Side-chain replacements in a nanobody against the NDxxF motif lipoprotein

A binder to this site on the NDxxF motif lipoprotein of Staphylococcus hominis faces a problem of mixed chemistry. The largely helical surface sets leucine, isoleucine and tyrosine among lysine, glutamate and asparagine, and burying nonpolar groups risks stripping water from their polar neighbours. All structures and binding outcomes here are computed, not measured, and may be mistaken.

Target: MHYLYKNELKKLNSLTEMNDKNDSNFSDFIQNNNLPNGYKDGVFKTKDYITTSNQYLNKLNTQIQKVNKNSNSDNLSTKDIDKINSINEQYKKDVNGKKQKEVETFLKDKNIKTKAFN

Starting nanobody: QVQLQESGGGLVQPGGSLRLSCAASGRTFLNDVMGWFRQAPGKGREFVASILWKTGVTDYTDSVKGRFTISRDNAKNTMYLQMNNLKPEDTATYYCARSEWFLRARLPESYDHWGQGTQVTVSS

Backbone model:
Amino acid sequence: MHYLYKNELKKLNSLTEMNDKNDSNFSDFIQNNNLPNGYKDGVFKTKDYITTSNQYLNKLNTQIQKVNKNSNSDNLSTKDIDKINSINEQYKKDVNGKKQKEVETFLKDKNIKTKAFN
Amino acid sequence: QVQLQESGGGLVQPGGSLRLSCAASGRTFLNDVMGWFRQAPGKGREFVASILWKTGVTDYTDSVKGRFTISRDNAKNTMYLQMNNLKPEDTATYYCARSEWFLRARLPESYDHWGQGTQVTVSS
Repeated sequence: MHYLYKNELKKLNSLTEMNDKNDSNFSDFIQNNNLPNGYKDGVFKTKDYITTSNQYLNKLNTQIQKVNKNSNSDNLSTKDIDKINSINEQYKKDVNGKKQKEVETFLKDKNIKTKAFN
Repeated sequence: QVQLQESGGGLVQPGGSLRLSCAASGRTFLNDVMGWFRQAPGKGREFVASILWKTGVTDYTDSVKGRFTISRDNAKNTMYLQMNNLKPEDTATYYCARSEWFLRARLPESYDHWGQGTQVTVSS
């Protein structure tokens, strides 16, 4: 049952890779372009969403890898479970509950259609 | 508020195929996982397949690998389960489910939103 977290590691690596690529591409775009007036705040909120998401996913990756290295069973210590759950709850609050909404508001305000939050 | 509705179930001969759909409404999040579970009479809900919504990374229970394919269409906010080479042991009510968290995605307890279910019957 150690393999329950192997599957979760695969998902986590996929998410972090996507967000790392998006963060890098977005940084390059900001550095290499002049932003129209009225767009700067929304663009930086989008960058902040991506960067913050990546920071939380990196924290989670570190904690899950620690768990996988230390166990050949699917039993987790209460401390490990609490740490993983704490990271997830902070992510939900900071990213899903706040920064994604800020980005969605910006996109809606500028009438920009996206499939990213669909 | 997330709402899920399955469709595409029915009666099929062994070796036949069906495609299930799960129409979802509501906001998606980066860590969302969607899953298919099935329940035969007198048994608990069994994990079938899952998909990580943003990246498309999939997971399958061993008994369906090579026969079932989970997929999603981001634009339609719809998940699919293509079921090929169906066997009598695949007979069950199939449920789609969604979770904001991808850990332990094989466990029904990890999902907080469920559809109503669609019946799949494989009969000789």

Numbering is sequential along each chain and follows no antibody scheme. Every replacement is in the binder, whose three variable loops are CDR1, CDR2 and CDR3. Each candidate is built on and compared with the incumbent, the best design so far.

(1) The replacement p.Thr28Pro alters a CDR1 threonine that hydrogen-bonds through its backbone to target Gln100 and also bonds to the backbone of target Phe117. Following this change, the target is predicted to be bound less well than by the incumbent. No reliable pose emerges. Proline lacks both a hydroxyl and a backbone NH, so it probably cannot keep these bonds.

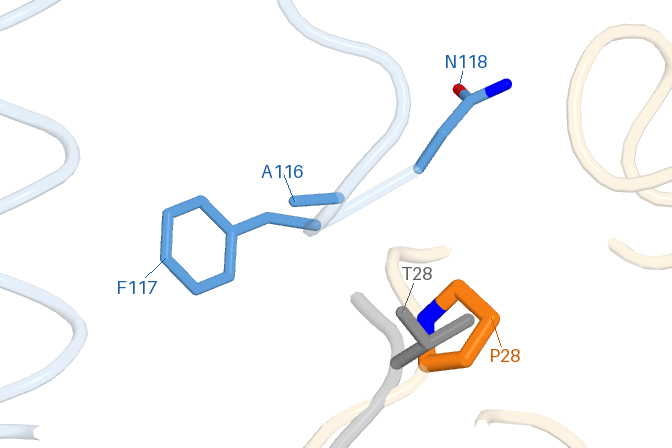
The p.Thr28Pro variant is laid onto the earlier pose near target Ala116, Phe117 and Asn118, with the old side chain gray, the new one orange and target residues blue. Only one of the repeated predictions is pictured each time, with dashes for its possible hydrogen bonds; the description keeps to bonds found in a majority of the models.

(2) In p.Leu30Pro + p.Ser50Gly, the CDR1 leucine lies against target Leu15 and Tyr91, while the CDR2 serine only grazes target Lys11. With this pair, predicted binding gets much worse. The binder's placement is uncertain. Proline may distort the loop and glycine may loosen its support, but the effects cannot be separated.

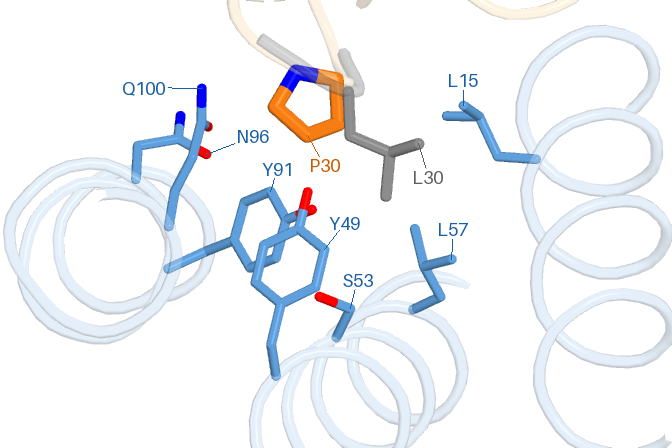
Replacement p.Leu30Pro is shown with target residues including Leu15, Tyr49 and Tyr91.

(3) The replacement p.Arg27Tyr removes a CDR1 arginine that forms a salt bridge with target Glu104, close to the like charge of target Lys101. Judged against the incumbent, it confers greatly diminished binding in the prediction. The complex cannot be modelled with confidence. Losing the ion pair plausibly costs more than relieving the repulsion gains.

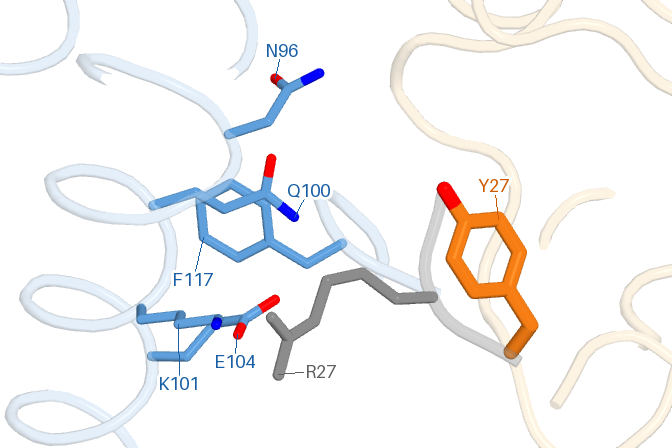
The p.Arg27Tyr variant is laid onto the earlier pose near target Gln100, Lys101 and Glu104.

(4) In p.Thr55Ala + p.Phe102Trp, the CDR2 threonine hydrogen-bonds to target Ser14 and touches Leu15 and Met18; the CDR3 phenylalanine sits among target Lys11, Leu12, Leu15 and Leu60. The pair is expected to make the binder inferior to the incumbent. No dependable pose is found. The missing hydroxyl, crowding by the larger ring, or both could be responsible.

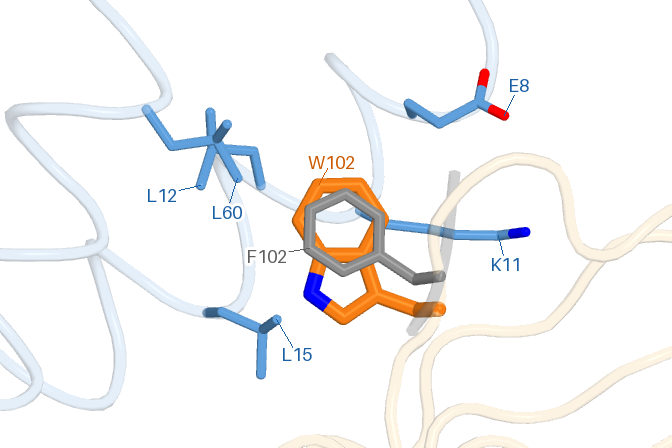
Replacement p.Phe102Trp is shown with target Glu8, Lys11, Leu12, Leu15 and Leu60.

(5) The replacement p.Arg27His changes the arginine paired with target Glu104. In predicted binding, the advantage goes to the incumbent by a wide margin. The pose is again unresolved. Histidine is shorter and mostly neutral, so this result and that for tyrosine both suggest a need for a long, positive side chain.

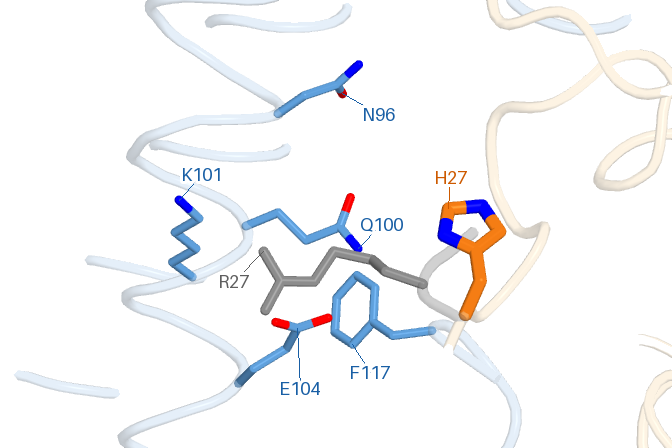
The p.Arg27His variant is laid onto the earlier pose near target Gln100, Lys101 and Glu104.

(6) The replacement p.Phe29Lys exchanges a CDR1 ring that rests on target Asn96 and Gln100. Afterwards, the target is predicted to be bound far less well. There is no trustworthy pose to inspect, but a flexible, charged chain is probably a poor substitute for a flat face against these amides.

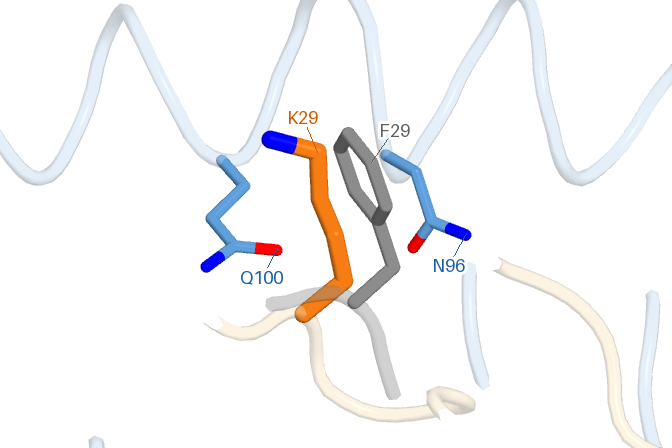
Replacement p.Phe29Lys is shown with target Asn96 and Gln100.

(7) In p.Asn31Phe + p.Leu52Ile, the CDR1 asparagine touches target Tyr91, and the CDR2 leucine touches target Lys11 and Leu15. Here, predicted binding gets much better, and both replacements are carried forward. Phe31 reaches target Leu15 and Leu57 as well as Tyr91, while Ile52 keeps the leucine's partners. Binder Asp112 gains a salt bridge to target Lys92, and binder Leu30 leaves Leu15. Covering nonpolar surface with the ring is a likely source of the gain, although neither change is tested alone.

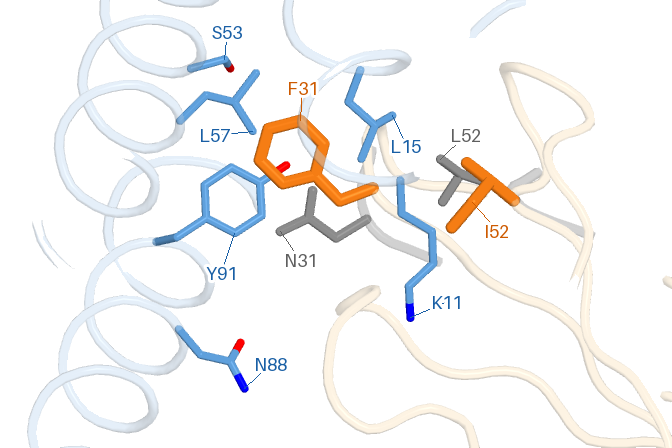
Replacements p.Asn31Phe + p.Leu52Ile are shown with target residues including Lys11, Leu15, Leu57 and Tyr91.

(8) The replacement p.Leu30Phe enlarges a residue that now lies against target Met18. Judged against the incumbent, it confers essentially no change in computed binding and is not kept. The ring adds target Leu15 and Asn19, but binder Lys54 loses its contact with Met18, so gains and losses may cancel.

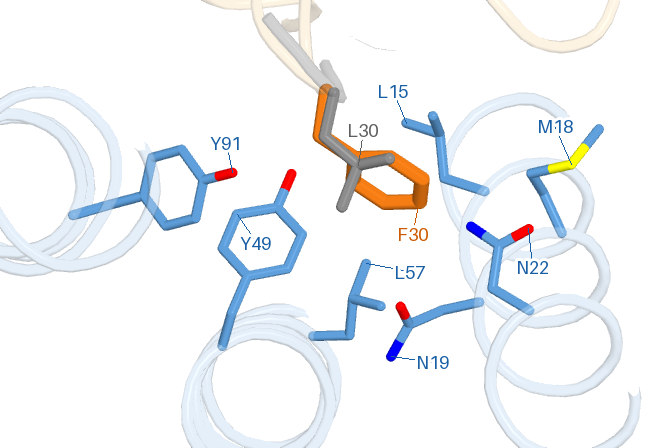
Replacement p.Leu30Phe is shown with target residues including Leu15, Met18 and Asn19.

(9) The replacement p.Phe29Met puts a thioether chain in place of the ring on target Asn96 and Gln100. It is expected to make the binder far inferior to the incumbent. Methionine holds Asn96 but not Gln100, and the salt bridge from binder Asp112 to target Lys92 disappears. Since uncharged methionine fares poorly as lysine does, the ring's breadth and rigidity seem to matter.

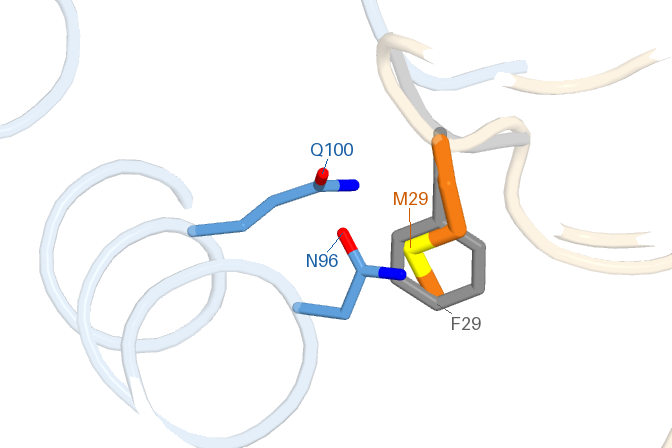
Replacement p.Phe29Met is shown with target Asn96 and Gln100.

(10) The replacement p.Asp59Asn neutralizes a CDR2 aspartate that hydrogen-bonds to target Asn7. The predicted advantage lies heavily with the incumbent. The new amide only brushes Asn7, and binder Val57 loses contact with target Lys10. A carboxylate is the stronger hydrogen-bond acceptor and may also suit this lysine-rich helix.

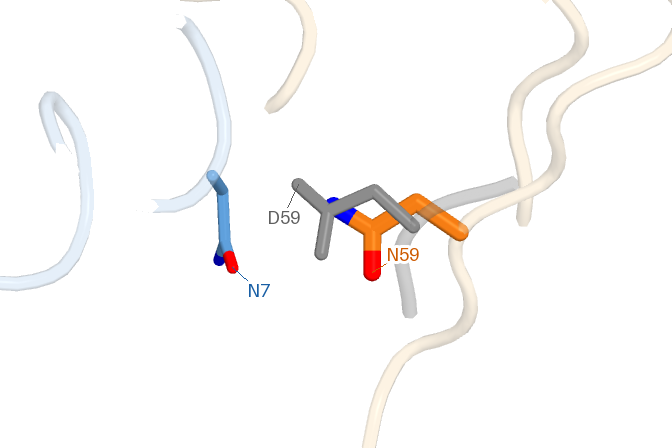
Replacement p.Asp59Asn is shown with target Asn7.

(11) In p.Lys54Asn + p.Leu103Phe, the CDR2 lysine touches target Met18 and bonds to the backbone of Ala116; the CDR3 leucine meets target Glu8 and Leu60. Following both changes, the target is predicted to be bound about as well as by the incumbent, which stays. Phe103 additionally reaches target Tyr5, Ile64, Ile84 and Asn88. Asn54 keeps Met18 but loses the Ala116 bond, and binder bonds to target Lys11 and Lys92 also go. Broader packing may offset these polar losses.

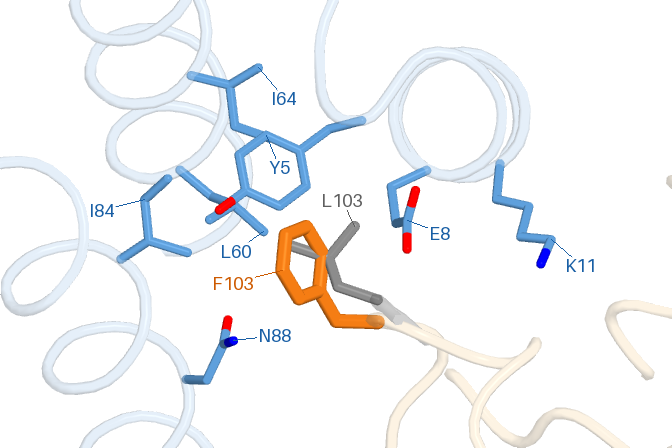
Replacement p.Leu103Phe is shown with target residues including Tyr5, Glu8, Leu60, Ile64 and Ile84.

(12) The pair p.Leu30Met + p.Leu103Phe changes the CDR1 leucine on target Met18 and the CDR3 leucine on target Glu8 and Leu60. In this case, predicted binding gets better, and both replacements enter the incumbent. Met30 reaches target Tyr49 and Ser53, Phe103 meets target Glu8, Leu76 and Ile84, and binder Arg104 gains contact with target Ile81. Fuller nonpolar packing is a plausible cause. The comparison with candidate 11 isolates nothing, because positions 30 and 54 both differ.

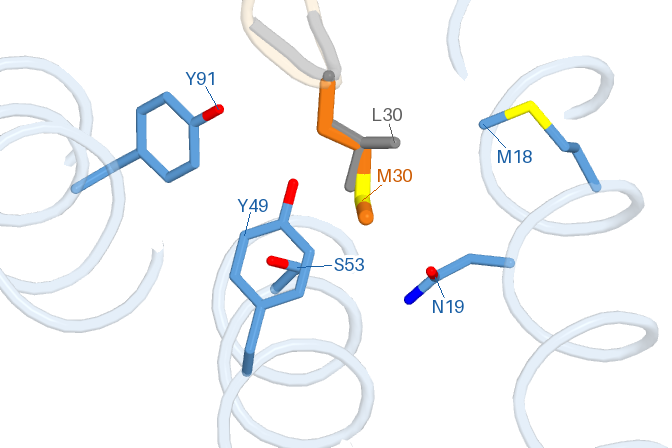
Replacement p.Leu30Met is shown with target residues including Met18, Tyr49, Ser53 and Tyr91.

(13) In p.Lys54Tyr + p.Trp101Leu, the lysine again contacts target Met18 and Ala116, while the CDR3 tryptophan lies against target Leu60, Ile87, Asn88 and Tyr91. Relative to the incumbent, the pair confers sharply diminished predicted binding. Tyr54 makes only glancing contacts and no bond to Ala116. Leu101 keeps Asn88 and Tyr91 but trades Leu60 and Ile87 for target Tyr56 and Lys92. The smaller side chain may underfill the tryptophan's space, though either replacement could be at fault.

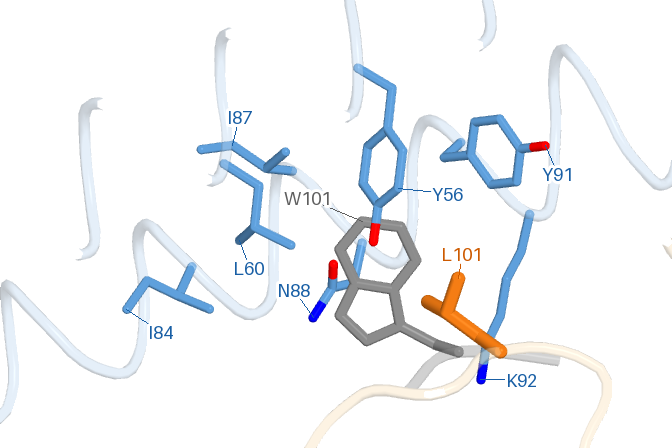
Replacement p.Trp101Leu is shown with target residues including Tyr56, Leu60, Ile87, Asn88 and Tyr91.

(14) The replacement p.Gly26Pro alters a CDR1 glycine that scarcely reaches target Asn118. It is expected to leave the binder far inferior to the incumbent. Proline makes no lasting target contact, and backbone bonds from binder Thr28 to target Phe117 and from binder Phe102 to target Lys11 are lost. The loop may need a conformation that glycine permits and proline forbids.

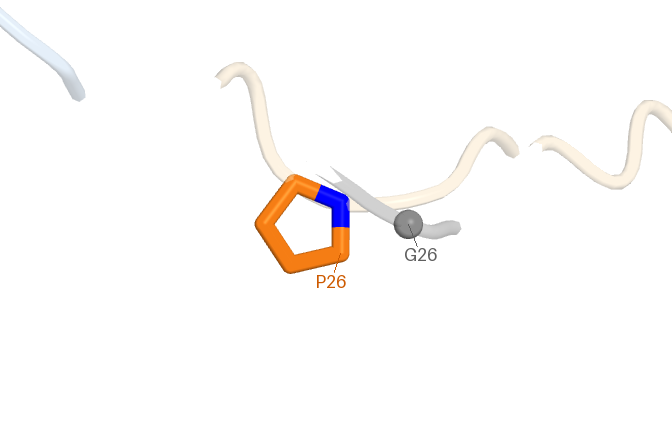
For p.Gly26Pro, the old binder is laid onto the new pose, with no target residue near enough to be drawn.

(15) The replacement p.Arg106Met removes a CDR3 arginine that hydrogen-bonds to target Tyr3. On predicted binding, the advantage goes to the incumbent. Methionine touches target Leu4 instead, and binder Phe103 loses target Leu76. The lost charge, the lost bond or a shift in the loop could contribute; the contacts do not settle which.

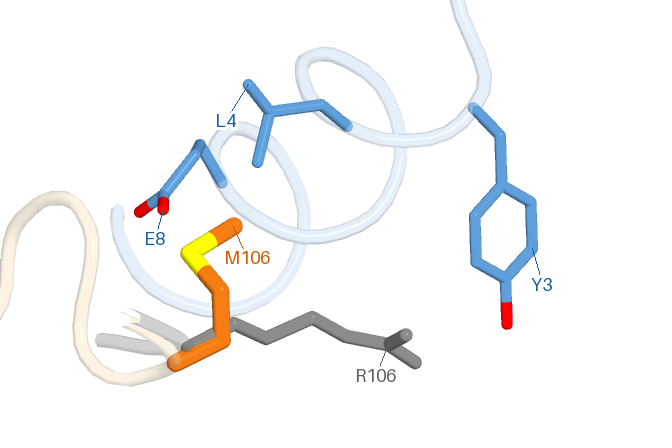
Replacement p.Arg106Met is shown with target Tyr3, Leu4 and Glu8.

(16) The replacement p.Glu100Asp shortens a CDR3 acid that hydrogen-bonds to target Asn96. Following it, the target is predicted to be bound better, and the candidate becomes the incumbent. Asp100 forms a salt bridge with target Lys92, so the shorter chain apparently places its charge more favorably. The gain comes despite lost hydrogen bonds from binder Thr28 to target Asn118 and from binder Arg106 to target Tyr3, suggesting that the Tyr3 bond alone does not explain candidate 15.

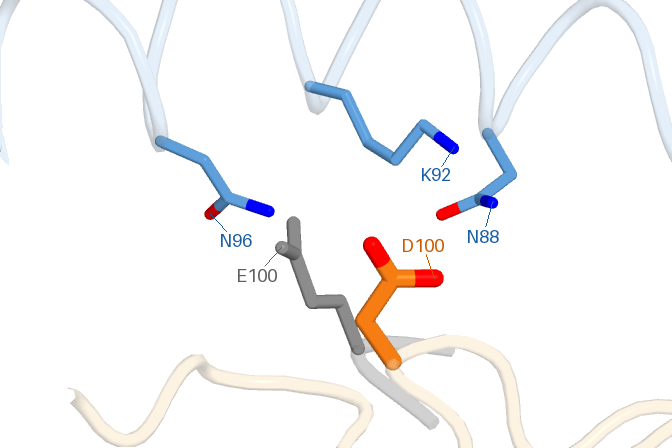
Replacement p.Glu100Asp is shown with target Asn88, Lys92 and Asn96.

The best design overall is candidate 16, which carries p.Leu30Met + p.Asn31Phe + p.Leu52Ile + p.Glu100Asp + p.Leu103Phe. It has a confidently modelled interface and is predicted to bind far better than the starting nanobody.

Final nanobody: QVQLQESGGGLVQPGGSLRLSCAASGRTFMFDVMGWFRQAPGKGREFVASIIWKTGVTDYTDSVKGRFTISRDNAKNTMYLQMNNLKPEDTATYYCARSDWFFRARLPESYDHWGQGTQVTVSS

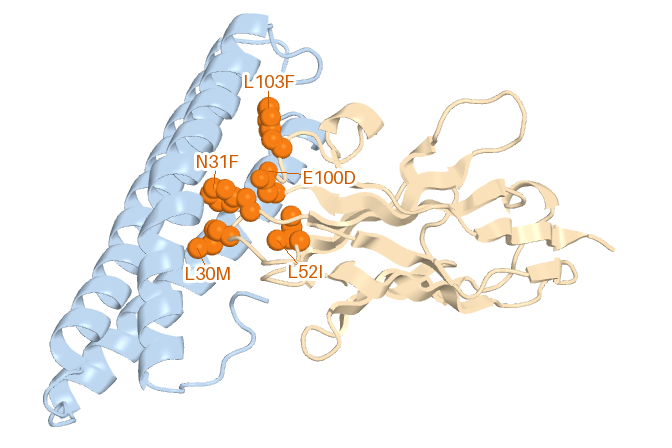
The whole final complex is shown with the target pale blue, the binder pale orange and side chains that differ from the start as orange spheres.

For this target, the predictions favor large nonpolar side chains at the centre of the interface. In the final model, binder Phe31 covers target Leu15, Leu57, Leu60 and Tyr91, while binder Met30 now rests on target Met18 and Tyr91. Binder Ile52 and Phe102 meet target Lys11 and Leu15, and binder Trp101 and Phe103 share target Ile84. Support for these six positions comes mainly from paired replacements, so their individual contributions remain uncertain.

Around that centre, the predictions favor closely matched partners: binder Arg27 for target Glu104, Asp100 for target Lys92, Asp59 for target Asn7, and the ring of Phe29 for target Asn96 and Gln100. Binder Thr28, Lys54 and Thr55 supply further hydrogen bonds, and arginine is preferred to methionine at position 106. The predictions argue against proline in CDR1, neutralizing binder position 27 or 59, and exchanging the ring at position 29 for a flexible chain. Added bulk is not enough in itself, since phenylalanine at position 30 broadens contact without a computed gain.